Client: My target is a DUF1559-containing protein from Rhodopirellula, possibly just one domain of it: MELQADLLPLLTSAGWHSDWQFDVPTHIPNDHPAFNVLGRFGGLHINPDTDSGVECATADVDIRPLEHRWPTVDCWESRLATTLVGFALASDTYAQLWIASDSRVFASNDITEYVGYVGDGFNAAMHNMLTGVRHRPLLAPGETGINYYGENYHAGDPRIYNWQPSVG

The starting design is a 66-residue minibinder: MKLEEIKESDGTEEEKYELFYEVLKEMLKTKSEEEIRKYIKEVIKAVSNEKTAQLLIKVYNKLVNQ

The two are predicted to dock like this:
């Protein structure tokens, strides 16, 4: 996994350096993207410059292995047919970040039942969290819509994350 | 002032932060975190503004994690 140049100043401000390392818990597979994320950045707490973002509030990110799983995340692991590994707490510990076997990053939280797509890979996900780019909610199978922060989105809305890949 | 009365046009994001902070701080004196989270869920639906709703959540998290 390669760092993007626009993330380096934020990592450095949080105390990161090229020799930074973290002991990855042994239950995390070496070939899962979480292994590299936690090994290179575990223990780092990244703060945004401001509370305001481009689309929504910015979030801090406290990179660490997560010991608890929510039932909603277990359901999504099955639906997405992937292994989701928790690698961060965000928004003053309100939110949890999960990285999939293909490096997609998702968010869950303690207040709502939303699960949101954050970005493709650690770099994009950190950029989006730290600059306040909105997540795209996932719609559970069989649901025709979601009330997302007071707005009703119907299935097929481009603001919803399309997690069901097209067969064709 | 109630949380849902704090509108996106009511000032800067910094001013909204302070308003949310004071309202939530007062609520915490008499209400449990569970009660406040349930109220926040309802406010989020009424506000109909993701940026304002996310700010409200961020302020709540800072208060309960201090």
């Amino acid at each position: 996994m390669e760092l993007q140049a626009d993330l380096l100043p934020l990592l450095t401000s949080a105390g990161w350096h090229s020799d930074w390392q973290f002991d990855v818990p042994t239950h995390i597979p070496n070939d899962h993207p979480a292994f590299n994320v936690l090994g290179r950045f575990g223990g780092l707490h990244i703060n945004p410059d401001t509370d305001s973002g481009v689309e929504c509030a910015t979030a801090d990110v406290d990179i660490r292995p997560l010991e608890h799983r929510w039932p909603t995340v277990d359901c999504w692991e099955s639906r997405l047919a992937t292994t989701l590994v928790g690698f961060a707490l965000a928004s003053d510990t309100y939110a949890q970040l999960w990285i999939a076997s293909d490096s997609r990053v998702f968010a869950s939280n303690d207040i709502t039942e939303y699960v949101g797509y954050v970005g493709d890979g650690f770099n994009a996900a950190m950029h989006n969290m730290l600059t306040g780019v909105r997540h795209r909610p996932l719609l559970a199978p069989g649901e025709t819509g979601i009330n997302y922060y007071g707005e009703n989105y119907h299935a097929g809305d481009p603001r919803i994350y399309n997690w069901q890949p097209s067969v064709g | 002032m109630k949380l849902e009365e704090i509108k996106e046009s009511d000032g800067t994001e910094e001013e909204k932060y302070e308003l949310f902070y004071e309202v939530l701080k007062e609520m915490l004196k008499t209400k449990s975190e569970e009660e406040i989270r349930k109220y926040i869920k309802e406010v989020i639906k009424a506000v109909s503004n993701e940026k304002t709703a996310q700010l409200l959540i961020k302020v709540y998290n800072k208060l309960v994690n201090q």

How does it sit?

Consultant: All structures and binding effects here are computed predictions, not experimental results. The binder uses its third and fourth helices. Its R37, I40, I57 and Y60 gather around target I111, while I44, E50, A53 and Q54 lie against target Y149, and I57 and N61 meet target Y94. Binder E50 forms a salt bridge with target R134, and K58 another with target D51.

Client: Claim: the K45→H, N61→H mutant binds better than the start. Agree or disagree?

Consultant: Disagree; it's predicted to be about equal, so the start stays. H45 hydrogen-bonds to target N147, which lysine only grazed. H61 trades a hydrogen bond to the target's S91 backbone for one to D110. The gains and losses may cancel.

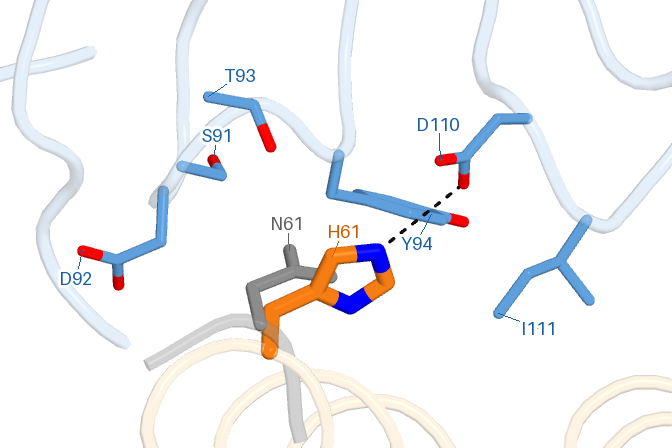
N61→H near target S91, Y94 and D110, with the old side chain gray, the new one orange and target residues blue. Only one of the repeated predictions is pictured each time, with dashes for its possible hydrogen bonds; the text counts only contacts that most of the models share.

Client: Do I57→M and N61→H loosen the hold?

Consultant: No, the predicted hold becomes far firmer, making this the best design so far. The longer, flexible methionine keeps isoleucine's contacts with target Y94 and I111 and also reaches Y149. H61 lies against target Y94 and hydrogen-bonds to T93. Fuller nonpolar packing plausibly helps, though both replacements arrive together.

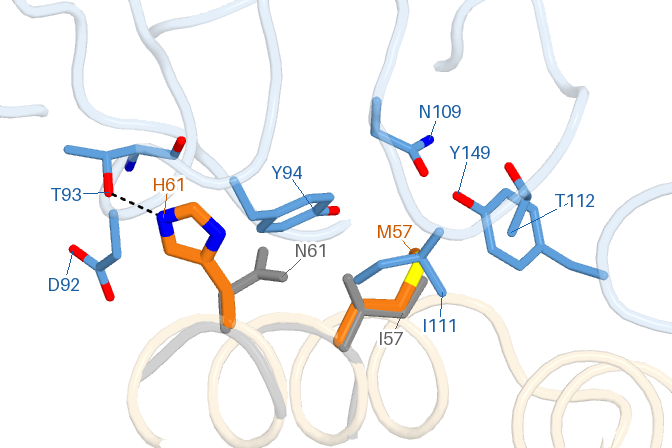
N61→H and I57→M near target T93, Y94, I111 and Y149, with the old binder laid onto the new pose.

Client: Rate E50→S, Q54→F and K58→N: helps, hurts, or neutral?

Consultant: Hurts badly in the prediction, with no reliable placement of the binder. Serine cannot reproduce E50's salt bridge to target R134, and asparagine is shorter than the lysine beside target D92 and Y94. Either could matter, as could phenylalanine's bulk.

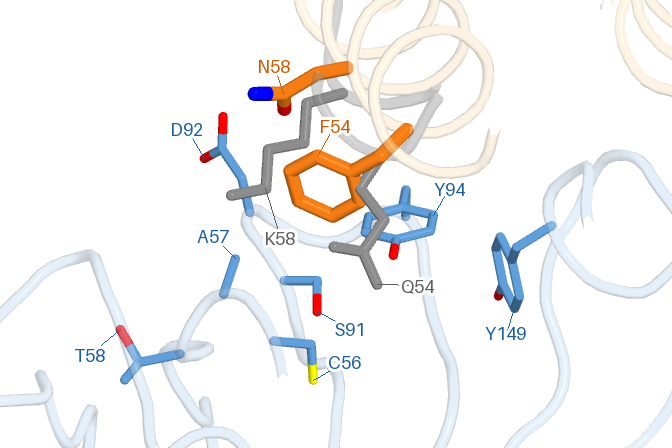
K58→N and Q54→F near target C56, D92, Y94 and Y149.

Client: Claim: N49→S with K51→N beats the best design so far. Agreed?

Consultant: No; it's predicted to bind worse. Binder position 49 had little contact to lose. N51 hydrogen-bonds to the target's A57 backbone but gives up lysine's contacts with S52 and C56, so reach along that loop may matter.

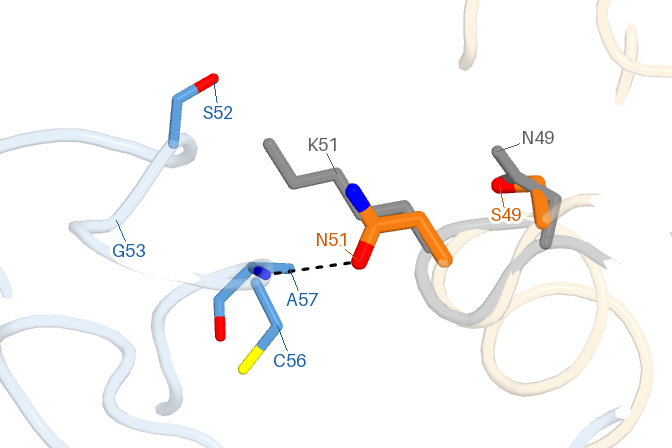
K51→N and N49→S near target S52, C56 and A57.

Client: Do R37→K and S48→Q weaken the grip?

Consultant: No, the modelled grip is about the same, and neither is kept. K37 and Q48 add hydrogen bonds to the target backbone at D110 and G150 respectively. Such bonds may do little more than replace bonds to water.

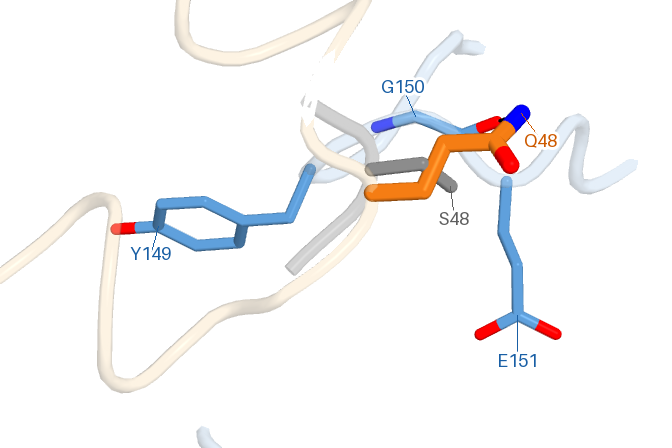
S48→Q near target Y149, G150 and E151.

Client: How do K41→T and M57→Q rate?

Consultant: They hurt the predicted binding greatly. T41 loses lysine's salt bridge to target E113. Q57 hydrogen-bonds to target N109 and Y149, but puts a polar amide against Y94 and I111, where burying it is probably costly.

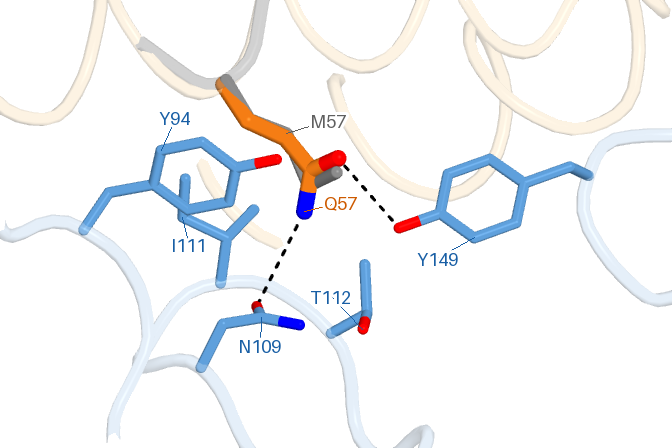
M57→Q among target Y94, N109, I111 and Y149.

Client: Claim: the K41→E, K58→E mutant is the better binder. Agree?

Consultant: Disagree; it's predicted to be far worse, with no dependable bound arrangement. Binder K41 paired with target E113, and K58 lay beside target D92. Reversing both charges probably sets acid against acid.

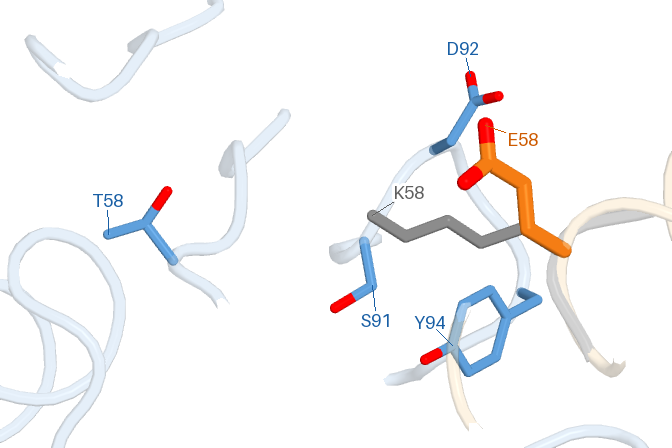
K58→E near target S91, D92 and Y94.

Client: Do I40→L, K45→L and E50→I reduce the hold?

Consultant: Yes, the computed hold is greatly reduced. L40 still meets target I111, and L45 still meets N147. I50 keeps glutamate's target neighbors C56, R134 and Y149 and adds E151, but forfeits the salt bridge. These contacts don't single out a cause.

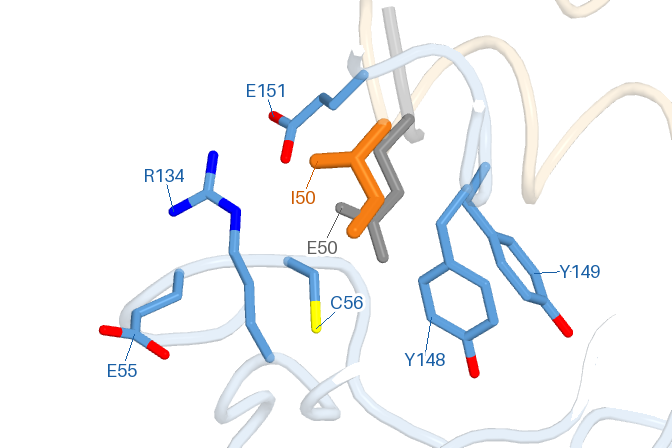
E50→I near target C56, R134, Y149 and E151.

Client: Rate K41→R, E50→I and K62→R.

Consultant: Helps, by prediction, and all three enter the best design so far. R41 gives up the salt bridge to target E113 but hydrogen-bonds to the I111 backbone. I50 offers a nonpolar surface to target C56, Y149 and the stem of R134. R62 forms a salt bridge with target D92, where lysine had no lasting contact. Credit can't be divided, but E50's salt bridge is evidently dispensable here.

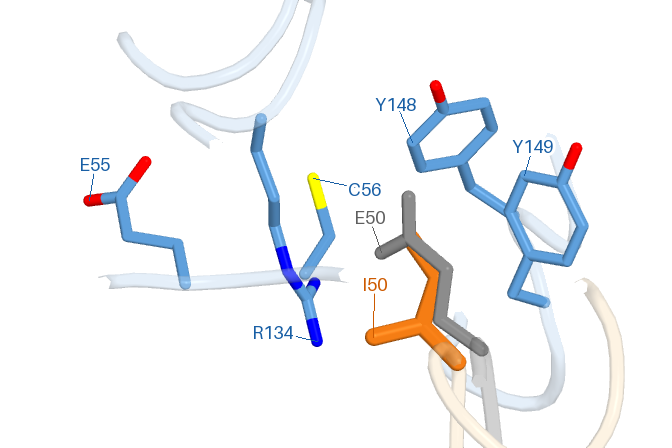
E50→I beside target C56, R134 and Y149.

Client: Claim: E13→R, E33→V and K45→H improve on that. Agree or disagree?

Consultant: Disagree; the prediction is about equal, so none is kept. R13 gains a salt bridge to target D51, while V33 stays out of contact. H45 preserves lysine's hydrogen bond to target N147, which uses the binder's backbone and so needs no particular side chain.

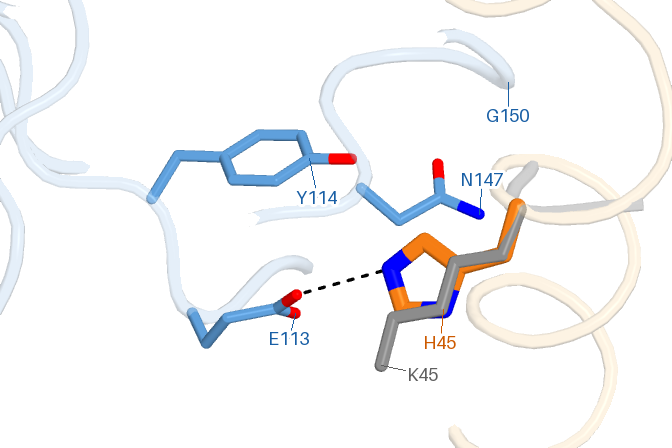
K45→H near target Y114, N147 and G150.

Client: Does the hold suffer with S48→Q, K51→L and M57→W?

Consultant: Yes, severely in the prediction, which finds no convincing docked position. Leucine cannot make K51's side-chain hydrogen bonds to the target loop at S52 and G53. Tryptophan may also be too large for methionine's space among target Y94, I111 and Y149.

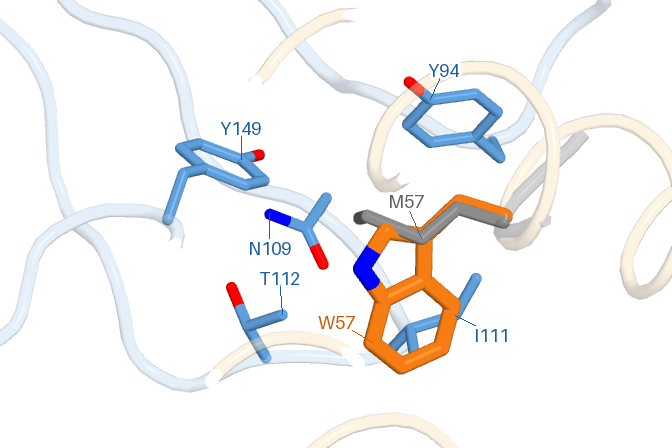
M57→W among target Y94, I111 and Y149, with the mutant laid onto the earlier design's pose.

Client: K45→Q, K58→D and R62→K: help, harm, or neither?

Consultant: Considerable predicted harm. Q45 still touches target N147, but D58 brings a negative charge close to target D92, and K62 loses arginine's salt bridge to that same aspartate. Repulsion replacing attraction is a likely explanation.

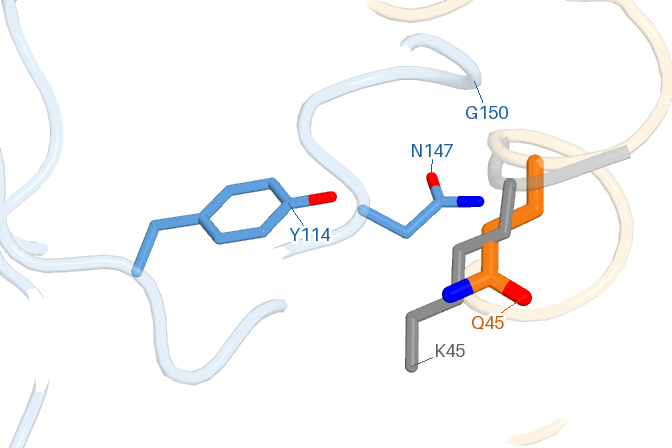
K45→Q near target Y114, N147 and G150.

Client: Claim: the R37→G, R62→Q mutant binds better. Agree?

Consultant: Disagree; it's expected to bind worse. Glycine removes the side chain resting on target I111 and may destabilize the binder's helix. Neutral Q62 only brushes target D92, so the salt bridge goes too.

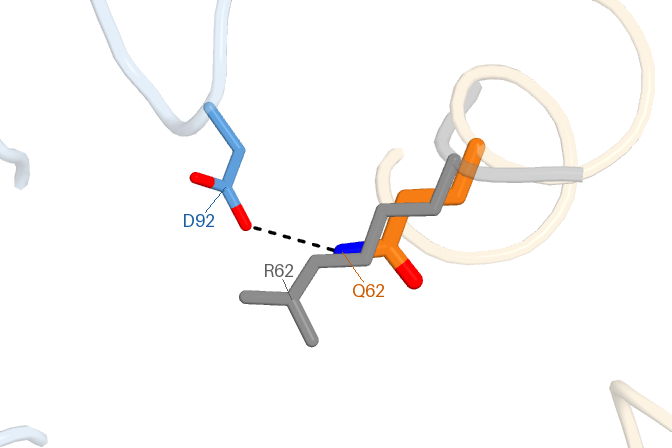
R62→Q beside target D92.

Client: Do I44→A, Y60→R and H61→K weaken the hold?

Consultant: Yes, the predicted hold is far weaker, and the binder's position becomes uncertain. Binder I44 covered target Y114 and Y149, Y60 covered I111, and H61 met T93 and Y94. Shrinking the first and charging the others probably spoils that packing.

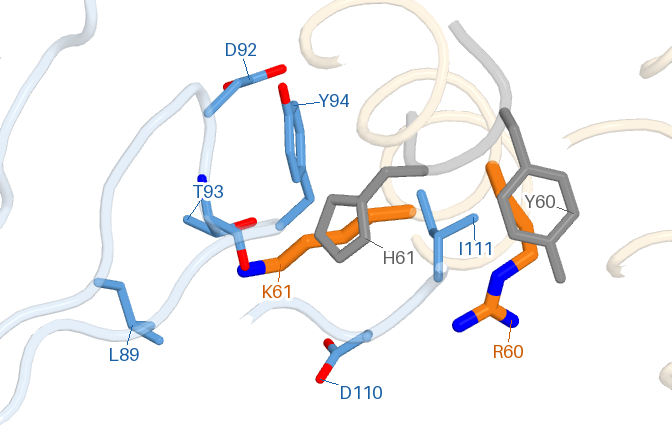
H61→K and Y60→R near target T93, Y94 and I111, with the mutant laid onto the earlier design's pose.

Client: Rate K45→Q with S48→P.

Consultant: Neutral in the prediction, so the best design so far stands. Q45 retains the backbone hydrogen bond to target N147. P48, like serine, only skims target Y149 and G150, and its place in a binder loop may explain why proline is tolerated.

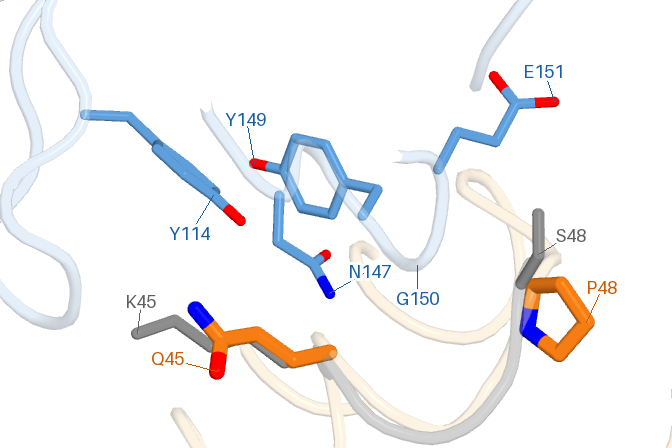
K45→Q and S48→P near target N147, Y149 and G150.

Client: Claim: K45→T, I50→M and M57→R make a better binder. Agree or disagree?

Consultant: Disagree; predicted binding is far worse, with no trustworthy fit. The old K45 touched target N147, and I50 met C56, R134 and Y149. My main suspect is R57, which would bury a charge where methionine lay among target Y94, I111 and Y149, but its effect isn't isolated.

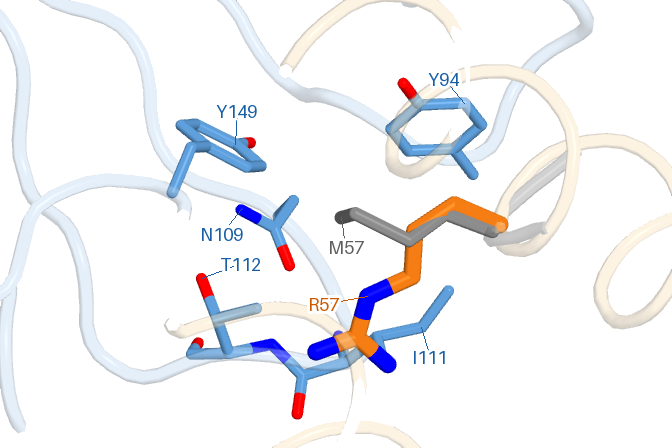
M57→R among target Y94, I111 and Y149, with the mutant laid onto the earlier design's pose.

Client: Is the grip reduced by K51→Y and M57→A?

Consultant: Yes, the modelled grip is reduced. Y51 spreads along the target loop from S52 to A57, keeping the hydrogen bond to G53 but losing the one to S52. Binder A57 still touches target Y94 and I111 but no longer reaches T112 or Y149, probably leaving a gap.

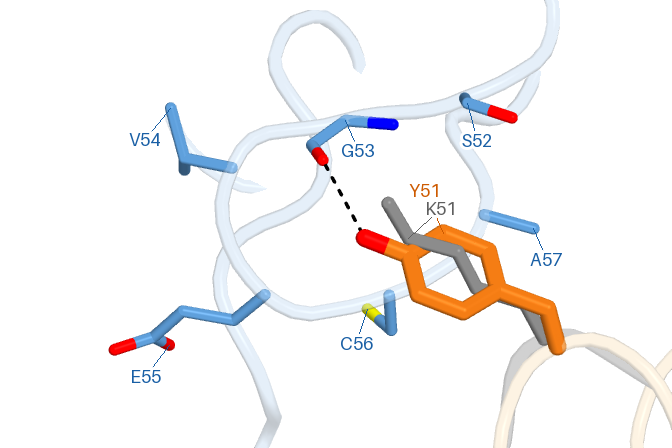
K51→Y along target S52, G53, E55, C56 and A57.

Client: What rating do I44→P, K45→L and I50→V get?

Consultant: They hurt heavily by prediction, leaving no credible complex. Proline likely distorts the binder's third helix just where I44 made a backbone hydrogen bond with target G150, beside K45's bond to N147. Valine also offers target C56 and Y149 less surface than isoleucine.

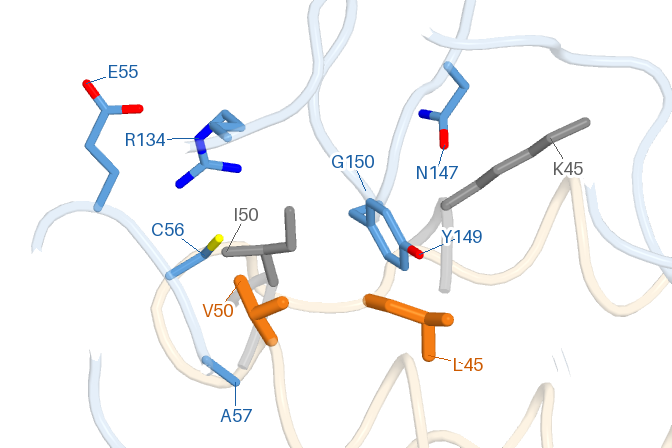
I50→V and K45→L near target C56, R134, N147 and Y149.

Client: Claim: the M57→L, H61→N mutant beats the best design so far. Agree?

Consultant: Disagree; it's predicted to be about equal and isn't adopted. Leucine matches methionine's contacts with target Y94, I111, T112 and Y149. N61 keeps a hydrogen bond to target T93 and adds one to the D92 backbone. Histidine thus looks nonessential, hinting that the earlier large gain owed more to binder position 57.

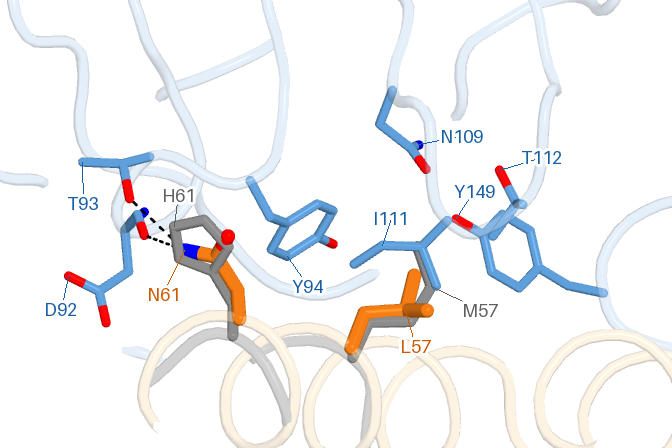
M57→L and H61→N near target T93, Y94, I111 and Y149.

Client: Which design comes out best overall?

Consultant: The one carrying K41→R, E50→I, I57→M, N61→H and K62→R. It is predicted to bind far better than the start, with a confidently modelled interface. Its sequence is: MKLEEIKESDGTEEEKYELFYEVLKEMLKTKSEEEIRKYIREVIKAVSNIKTAQLLMKVYHRLVNQ

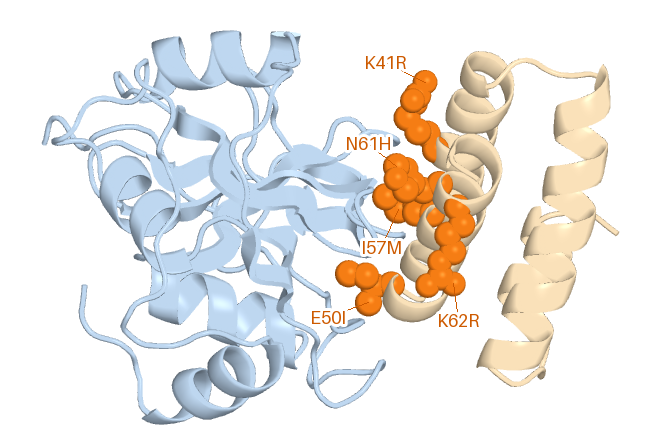
The whole final complex, with the target pale blue, the binder pale orange and side chains that differ from the start as orange spheres.

Client: So what does this target want from a binder?

Consultant: The predictions favor nonpolar cover for target Y94, I111 and Y149. At the center, binder position 57 suits methionine or leucine, flanked by I40, I44, I50 and Y60. Around that core they favor arginine at binder positions 41 and 62, facing the target's I111 backbone and D92 respectively, and lysine at 51 for the target loop from S52 to C56. Binder position 61 accepts histidine or asparagine bonding to target T93, while 45 and 48 tolerate several side chains.

The predictions argue against acids at binder positions 41 and 58, against polar, charged, tiny or very bulky residues at 57, and against alanine or proline at 44. Those warnings are inferences from mutants with several replacements. Extra hydrogen bonds or salt bridges at the rim do not by themselves promise better predicted binding.